A minibinder for a cupin domain-containing protein

The target, a cupin domain-containing protein from Pseudomonadota, offers a site made mostly of loops, with a few helical residues alongside. Prolines and small nonpolar side chains lie among charged groups and backbone that can accept or donate hydrogen bonds. The chemical problem is to cover the nonpolar patches without cutting the polar groups off from water and leaving them unpaired.

Target sequence: MTFETRLFDVGMDALRQSHLRNEQVFDLVPGQNKDIWQSFNAEGGVPFYPAPGSTLFRFFILSPPDEALTADDWEGIADQFFTQSGIEHCRVDTSRHPLMHATPTEDCVMLLSGHAQLILDKGEPVELRPFDVVRQRKTNHSWVNLGPGPAVFISLMHGVR

The starting design is a minibinder of 82 residues that meets the site with four strands and nearby loops.

Starting sequence: MKRYETPDGLYTVYEFTLKFRLPLIDGKEYKIRVIAQVTNDPEREVYVSFVITEDNKLIEVTPEEDEELAKLVKKLLEEEEQ

Folding the sequences together gives this model.
């Protein structure tokens, strides 16, 4: 299933009248983040997490895991994820899942579509359904797509001390 | 010491392994890993992002310990640059 999304930018003209400035049409693509707003200048690219005092608002989309992948395959996927995202320093304790990580942020994350689990350091994985909301602060975690379709999340991240 | 530059060029992330006294726990010295974000401007503000034990557990520190760690990180960075 493909999710076509529209972003409407509204502004004020020289006569102080509201109007539509722009419309962007984009697809939400598994494995890619779509950053829709940030409180900082991102000319050099958008980091995986915002600096202290800054805010980042984004979609992230997970594919269902390929059941044929071995543990070695997953380790390679994790190595690539942490390297390409520039967050090797966020790789703290992956004992429960190779993609477990923590960011120095306070997050509000909503599942919009699909079926997922949140893996934490303790307890059973938390099962998530559409419109479930997770609030977290600097916690080690991983998101897992339970399938069969894409898991679509929207996330507000605020960088903290 | 390891370092990672953020894509926006505004911060550098440093990782230190150092010994630090944790008075709130028991007053003993522990070997910890500290992950800090440091601004690339002349102010060089230090934000202690993570404090990690030898067994890879994130721990919280008091505001006083956080401030002390931030000062220590800044001192260590200045010494490296000399």
């Amino acid at each position: 299933m493909t999710f076509e999304t529209r972003l409407f930018d509204v502004g004020m003209d020289a006569l102080r009248q509201s109007h539509l400035r722009n419309e962007q049409v984009f697809d939400l693509v598994p494995g890619q983040n779509k950053d829709i707003w940030q409180s900082f200048n991102a000319e050099g690219g958008v980091p995986f997490y915002p600096a202290p005092g800054s805010t980042l608002f984004r979609f992230f989309i997970l594919s269902p895991p390929d059941e044929a992948l071995t543990a070695d395959d997953w380790e390679g996927i994790a190595d690539q994820f942490f390297t390409q995202s520039g967050i090797e320093h966020c790789r703290v304790d992956t004992s429960r899942h190779p993609l477990m990580h923590a960011t120095p942020t306070e997050d509000c994350v909503m599942l919009l579509s699909g079926h997922a689990q949140l893996i934490l350091d303790k307890g059973e994985p938390v099962e998530l359904r559409p419109f479930d909301v997770v609030r977290q602060r600097k916690t080690n975690h991983s998101w897992v797509n339970l399938g069969p379709g894409p898991a679509v999340f929207i996330s507000l991240m605020h960088g903290v001390r | 010491m390891k370092r990672y530059e953020t894509p926006d060029g505004l911060y550098t992330v440093y990782e230190f392994t150092l010994k630090f006294r944790l008075p709130l726990i028991d007053g003993k010295e522990y070997k910890i890993r500290v992950i800090a974000q440091v601004t690339n401007d002349p102010e060089r503000e230090v934000y202690v992002s993570f404090v990690i034990t030898e067994d890879n557990k994130l721990i919280e520190v008091t505001p006083e310990e956080d401030e002390e760690l931030a000062k220590l990180v800044k001192k260590l960075l200045e010494e490296e640059e000399q």

All structures and binding effects described here come from computational prediction, and none has been measured in a laboratory. Each variant is made from the working design, meaning the best design up to that point, and is compared with it.

1. S49M with N56F, set against the working design, is predicted to bind less well. Binder S49, in strand 4, rests against target P104 and makes a backbone hydrogen bond with target K138, while binder loop residue N56 only grazes target V92 and D93. The variant has no reliable placement on the target, so its new contacts are unknown. Methionine may be too long for a spot where the chains approach so closely, although the phenylalanine could also contribute. Neither mutation is kept.

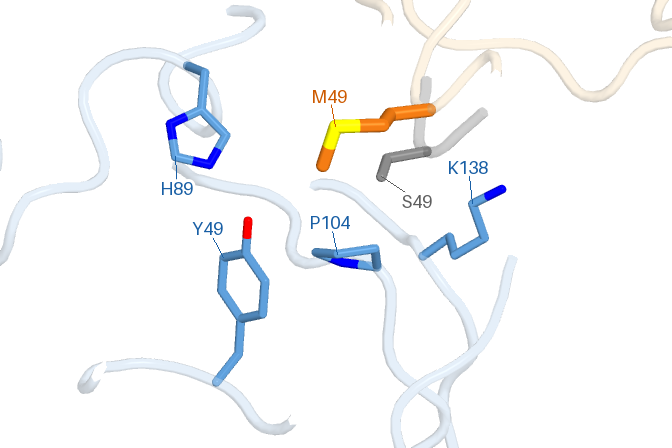
Binder S49M is shown with target Y49, H89, P104 and K138, with the old side chain gray, the new one orange and target residues blue, as in all the close-ups. Each close-up shows one of several predicted models, with close polar atoms joined by dashes; some don't hold up in repeat predictions, and the text doesn't count them.

2. P7A with S49P is flagged in prediction as probably far looser than the working design. The binder's loop P7 lies against target P47 beforehand, and no dependable complex emerges afterward. Proline at binder position 49 removes a backbone NH and restricts the shape of the strand, which could disrupt its approach to target K138. The share due to the alanine is unknown, and both mutations are dropped.

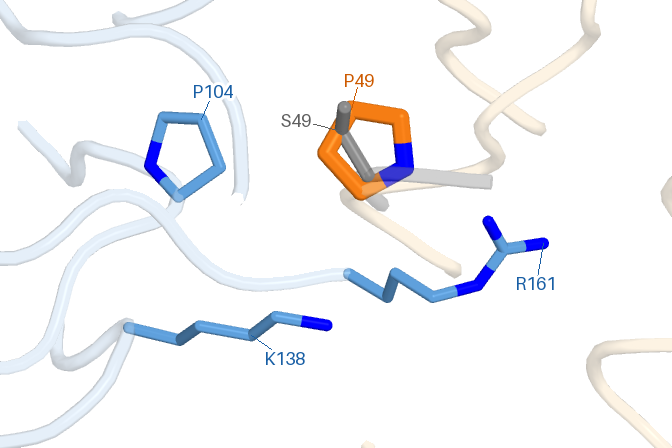
Binder S49P is shown with target P104, K138 and R161.

3. Q37P with N56Y leaves the binder's modelled hold on the target far looser than that of the working design. Binder Q37, in strand 3, normally touches target P52, whereas binder N56 is at the fringe of the interface. The variant cannot be placed with confidence. A proline that disturbs strand pairing within the binder is a plausible cause, though the tyrosine is not cleared. The working design stands.

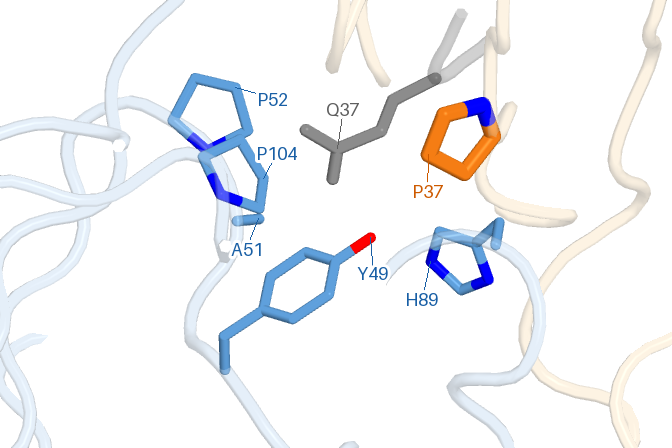
Binder Q37P is shown with target Y49, A51, P52, H89 and P104.

4. Once D8S and Q37E are made, the predicted interaction with the target is undermined. Binder D8 is a loop residue that only brushes target N41 and G45. Glutamate at binder position 37 keeps roughly the shape of glutamine but brings a charge next to target P52, where shedding water may be costly. No trustworthy pose is available to check that inference, and the pair is set aside.

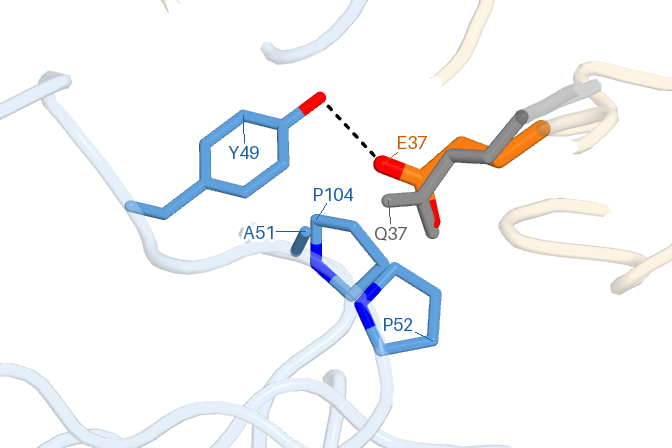
Binder Q37E is shown with target Y49, A51, P52 and P104.

5. D8V with Q37N, compared with the working design, comes out about equivalent in predicted binding. Binder V8 now leans on target P47, and binder N37 trades the contact with target P52 for a hydrogen bond to target Y49. Binder Y11 also reaches target Y49, and binder D66 forms a salt bridge with target R161, but binder P7 loses target P47. The gains and losses appear to cancel, so new contacts alone are no proof of progress. Neither mutation is carried forward.

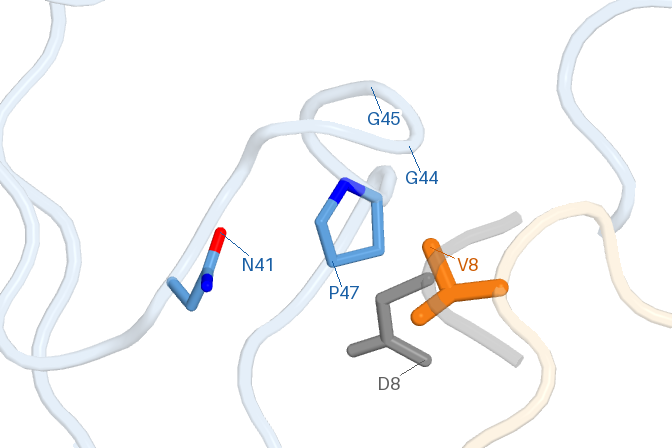
Binder D8V is shown with target N41, G44, G45 and P47.

6. Y47F with F50R registers as probably far looser than the working design in the computed comparison. Both positions are in the binder's strand 4, where Y47 lies against target P52 and R161, and F50 nestles among target A102, T103, P104 and K138. The variant finds no convincing pose. Arginine would put a positive charge into a largely nonpolar contact near a target lysine, a likely penalty, although this pair does not separate the two mutations. The working design is unchanged.

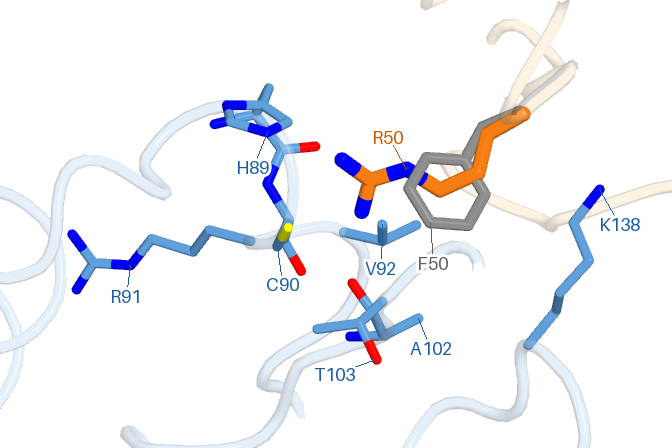
Binder F50R, with the variant laid onto the earlier design's pose, is shown with target H89, C90, V92, A102, T103 and K138.

7. P7N with Y47F leaves the binder's predicted hold far tighter than that of the working design. Binder N7 gives up the proline's contact with target P47 and hydrogen bonds to the backbone of target Q84 and S85, both helical residues. Binder F47 retains the contacts with target P52 and R161, so these do not require the tyrosine hydroxyl. A small amide is well suited to pairing with exposed backbone and offers the more visible explanation, but the credit belongs to the pair. Both mutations enter the working design.

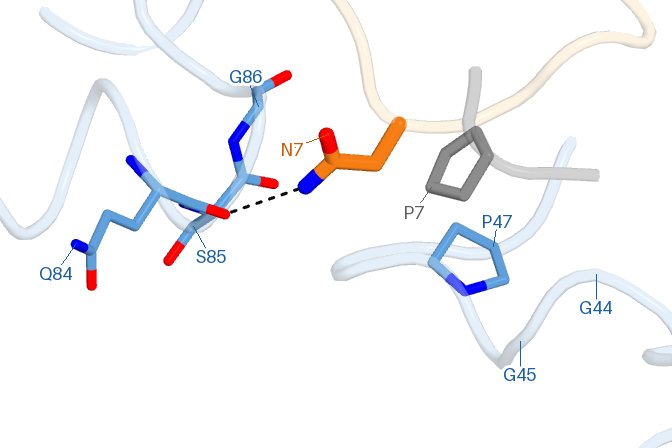
Binder P7N is shown with target G44, G45, P47, Q84, S85 and G86.

8. Once Q37E and F47Y are made, the modelled interaction is weakened. Binder E37 still touches target P52 and adds both packing and a hydrogen bond with target Y49. The restored binder Y47 meets target P52 and R161 just as phenylalanine does. These contacts do not explain the loss. Partial burial of a charge or a hydroxyl might, and Q37E also appears in the weaker variant 4. The working design keeps Q37 and F47.

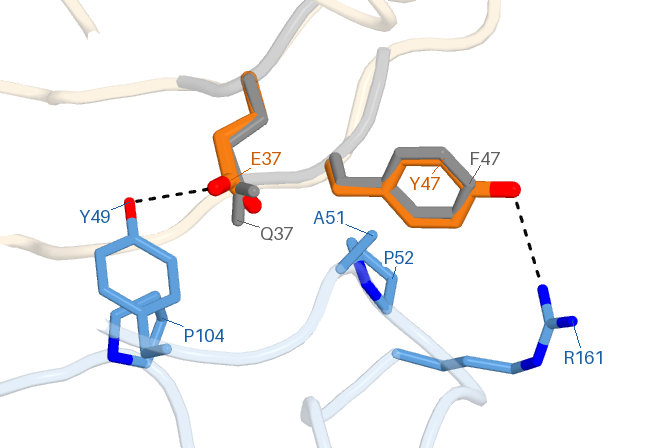
Binder Q37E and F47Y are shown with target Y49, A51, P52, P104 and R161.

9. N7H with S49N, set against the working design, is predicted to bind far less well. Binder H7 loses the hydrogen bonds to the backbone of target Q84 and S85 and merely skims target G44 and S85. Binder N49 keeps the serine's contacts with target P104 and K138, but its neighbor F50 loses a contact that the working design makes with target C90. The histidine ring probably cannot reproduce the amide's geometry, and the larger residue at 49 may nudge the strand. Both are discarded.

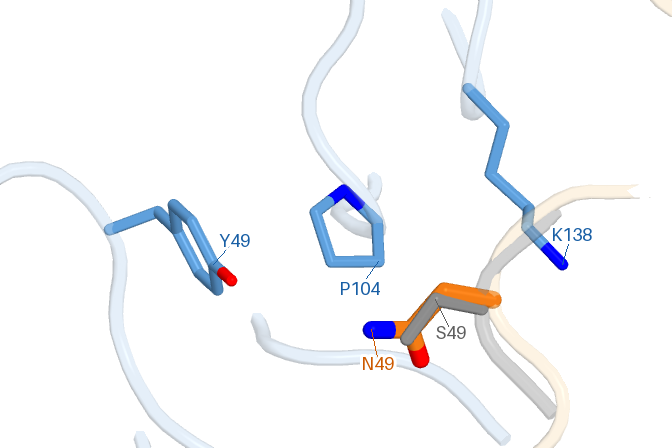
Binder S49N is shown with target Y49, P104 and K138.

10. N7P with S49L is flagged in prediction as probably far looser than the working design. Proline at binder position 7 has no side-chain donor for the backbone of target Q84 and S85, and leucine adds branched bulk where binder S49 fits against target P104. Either could matter, and the pose is too uncertain to tell them apart. Neither is kept.

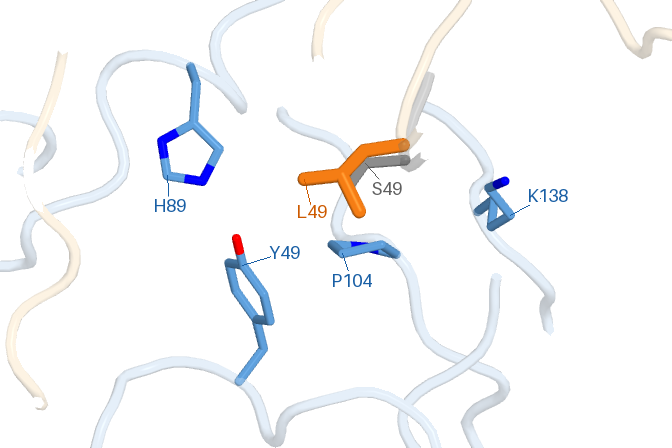
Binder S49L is shown with target Y49, H89, P104 and K138.

11. Q37P with F50L leaves the expected hold on the target far looser. In the working design, binder Q37 meets target P52, and binder F50 spans target C90, A102, T103 and P104. The variant yields no reliable complex. Leucine is nonpolar but may cover that patch less fully than a flat ring. Because proline in strand 3 could be damaging enough alone, this says little about leucine itself. The working design stands.

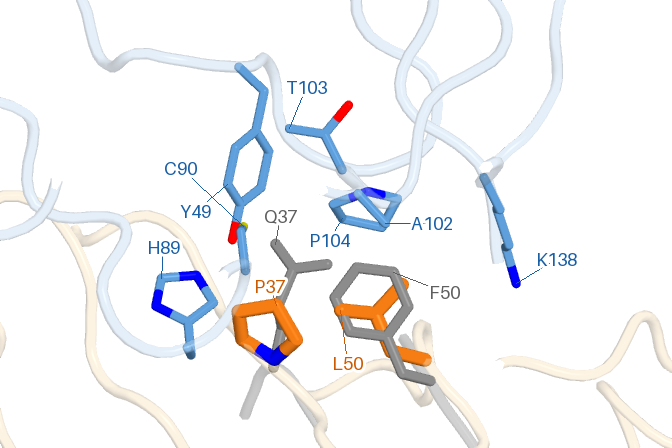
Binder F50L and Q37P are shown with target Y49, H89, C90, A102, T103, P104 and K138.

12. Once V13A and I35F are made, the predicted interaction is severely undermined. Binder V13 in strand 2 and I35 in strand 3 both press against target H89, and their replacements leave the binding arrangement unresolved. Shrinking one side chain while enlarging the other probably fails to preserve the seat for that histidine. It also removes two beta-branched residues, a type that favors strands. The pair is dropped.

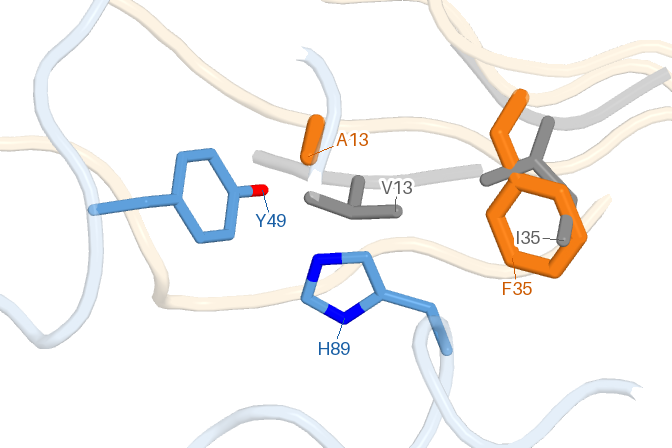
Binder I35F and V13A are shown with target Y49 and H89.

13. E5L with F50K, compared with the working design, is far worse in computed binding. Binder E5, in strand 1, has only a glancing contact with target G86, whereas binder F50 is well embedded in the interface. No dependable pose results. As with arginine in variant 6, replacing the ring with a flexible, charged side chain is the likelier cause, though it is not tested alone. Neither mutation goes forward.

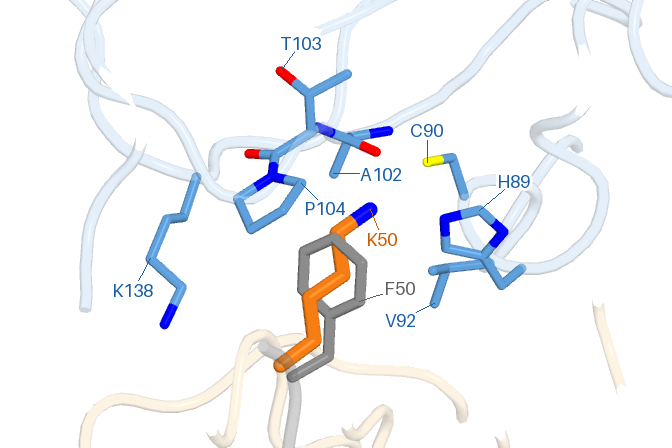
Binder F50K, with the variant laid onto the earlier design's pose, is shown with target H89, C90, V92, A102, T103, P104 and K138.

14. F47T with N56K registers in prediction as probably looser than the working design. Binder T47 still reaches target P52 and R161, and binder K56 settles against target D93. Binder D8 gains target P47, and binder F50 exchanges target C90 for K138. However, binder N7 loses its hydrogen bonds to target Q84 and S85. This suggests that mutations elsewhere can alter the fit enough to disengage that loop. The working design is retained.

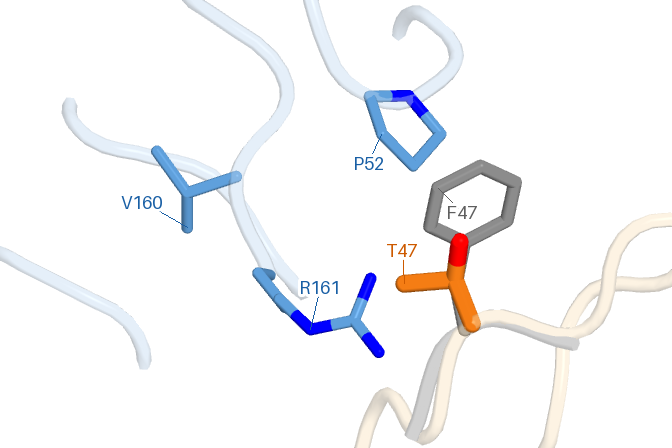
Binder F47T is shown with target P52, V160 and R161.

15. T6V with S49N leaves the modelled hold far looser than that of the working design. Locally little changes: binder loop position 6 still just grazes target G86 and H89, and binder N49 keeps target P104 and K138. Yet the binder shifts as a whole, its N7 losing the backbone of target Q84 and S85 and its F50 losing target C90. The echo of variant 9 casts suspicion on S49N without clearing the valine. Both are set aside.

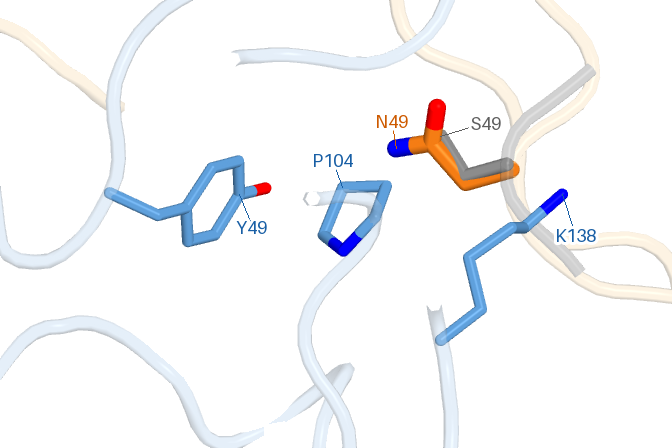
Binder S49N is shown beside target Y49, P104 and K138.

16. Once N7P and S49N are made, the computed interaction is greatly weakened. Binder P7 only brushes target G44, with no hydrogen bonds to target Q84 and S85. Binder N49 again preserves the serine's contacts, while binder F50 trades target C90 for K138. That C90 contact disappears in variants 9, 15 and 16 alike, which suggests that asparagine at 49 unsettles the neighboring ring. The working design keeps N7 and S49.

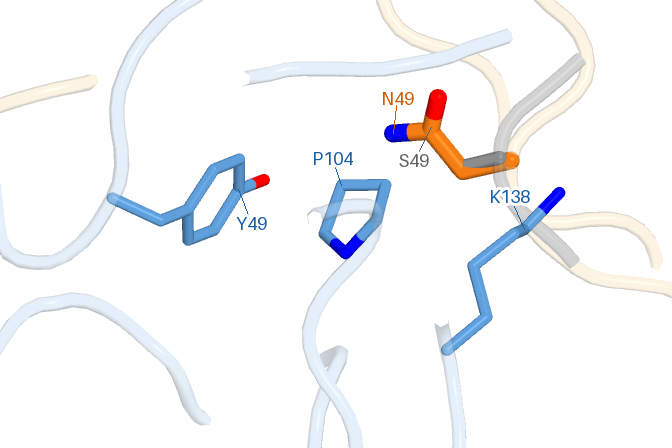
Binder S49N is shown near target Y49, P104 and K138.

17. G9P with K28E, set against the working design, is predicted to bind better. Neither binder position 9, in a loop, nor 28, in strand 3, has a consistent contact with the target before or after, but binder D8 gains a contact with target P47. Proline may stiffen the loop that carries binder N7 and D8, and the charge reversal may act at longer range. The contacts cannot settle which matters. Both mutations join the working design.

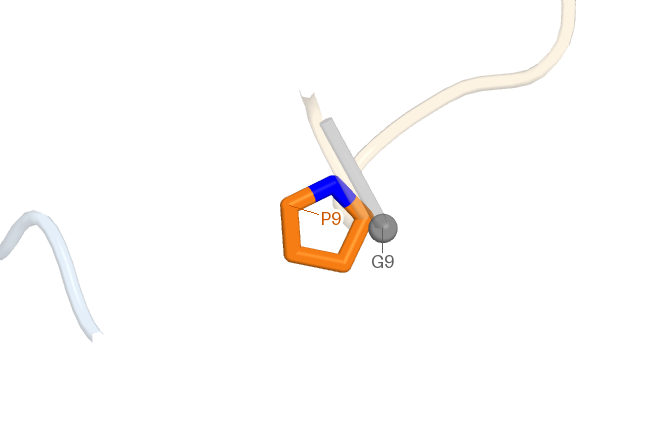
Binder G9P is shown with no target residue close enough to be drawn.

18. D8M with N56Y is flagged in prediction as probably looser than the working design. Binder M8 keeps target P47 and extends to target Y49, but binder Y11 loses its hydrogen bond to that tyrosine. Binder N56 by now rests against target V92 and hydrogen bonds to its backbone, whereas Y56 only skims target V92 and D93. Binder L58 also loses target N140. The added bulk seems a poor exchange for well-placed polar contacts, and neither mutation is kept.

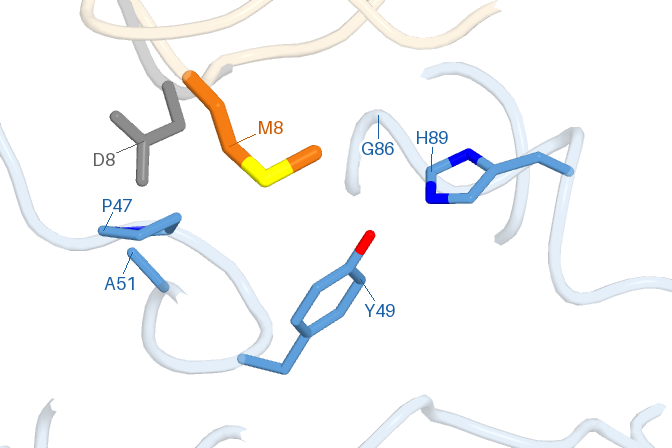
Binder D8M is shown with target P47, Y49, A51, G86 and H89.

The best design overall is variant 17, which carries P7N, G9P, K28E and Y47F. It is predicted to bind far better than the starting design, and its interface is modelled with confidence.

Final sequence: MKRYETNDPLYTVYEFTLKFRLPLIDGEEYKIRVIAQVTNDPEREVFVSFVITEDNKLIEVTPEEDEELAKLVKKLLEEEEQ

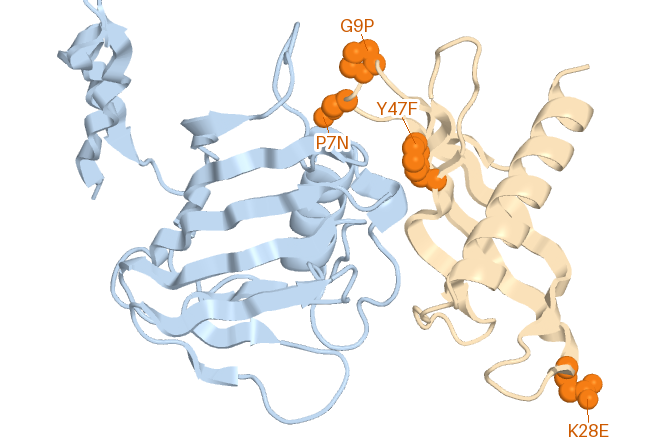
The whole final complex is shown with the target pale blue, the binder pale orange and the side chains that differ from the start as orange spheres.

The predictions favor a binder whose strand 4 lies close along the target. Binder F47 supplies a ring for target P52 and R161, binder V48 and the small S49 make backbone hydrogen bonds with target K138, and the aromatic binder F50 covers target H89, C90, A102, T103 and P104. On the other strands, binder Y4 and the branched V13 and I35 seat target H89. Binder position 37, near target P52 and Y49, appears to suit a neutral amide.

Around this core, the predictions favor precise polar contacts: binder N7 with the backbone of target Q84 and S85, binder Y11 with target Y49, binder N56 with the backbone of target V92, and binder K57 with target D93. The nonpolar binder I52 and L58 cover target V92, and binder P9 and E28 are favored as a pair. On the binder, the predictions discourage proline at strand positions 37 and 49, larger side chains at 49 or 56, positive charge at 50, glutamate at 37, and changes that disengage N7. Because every variant carries two mutations, each preference at a single position remains an inference.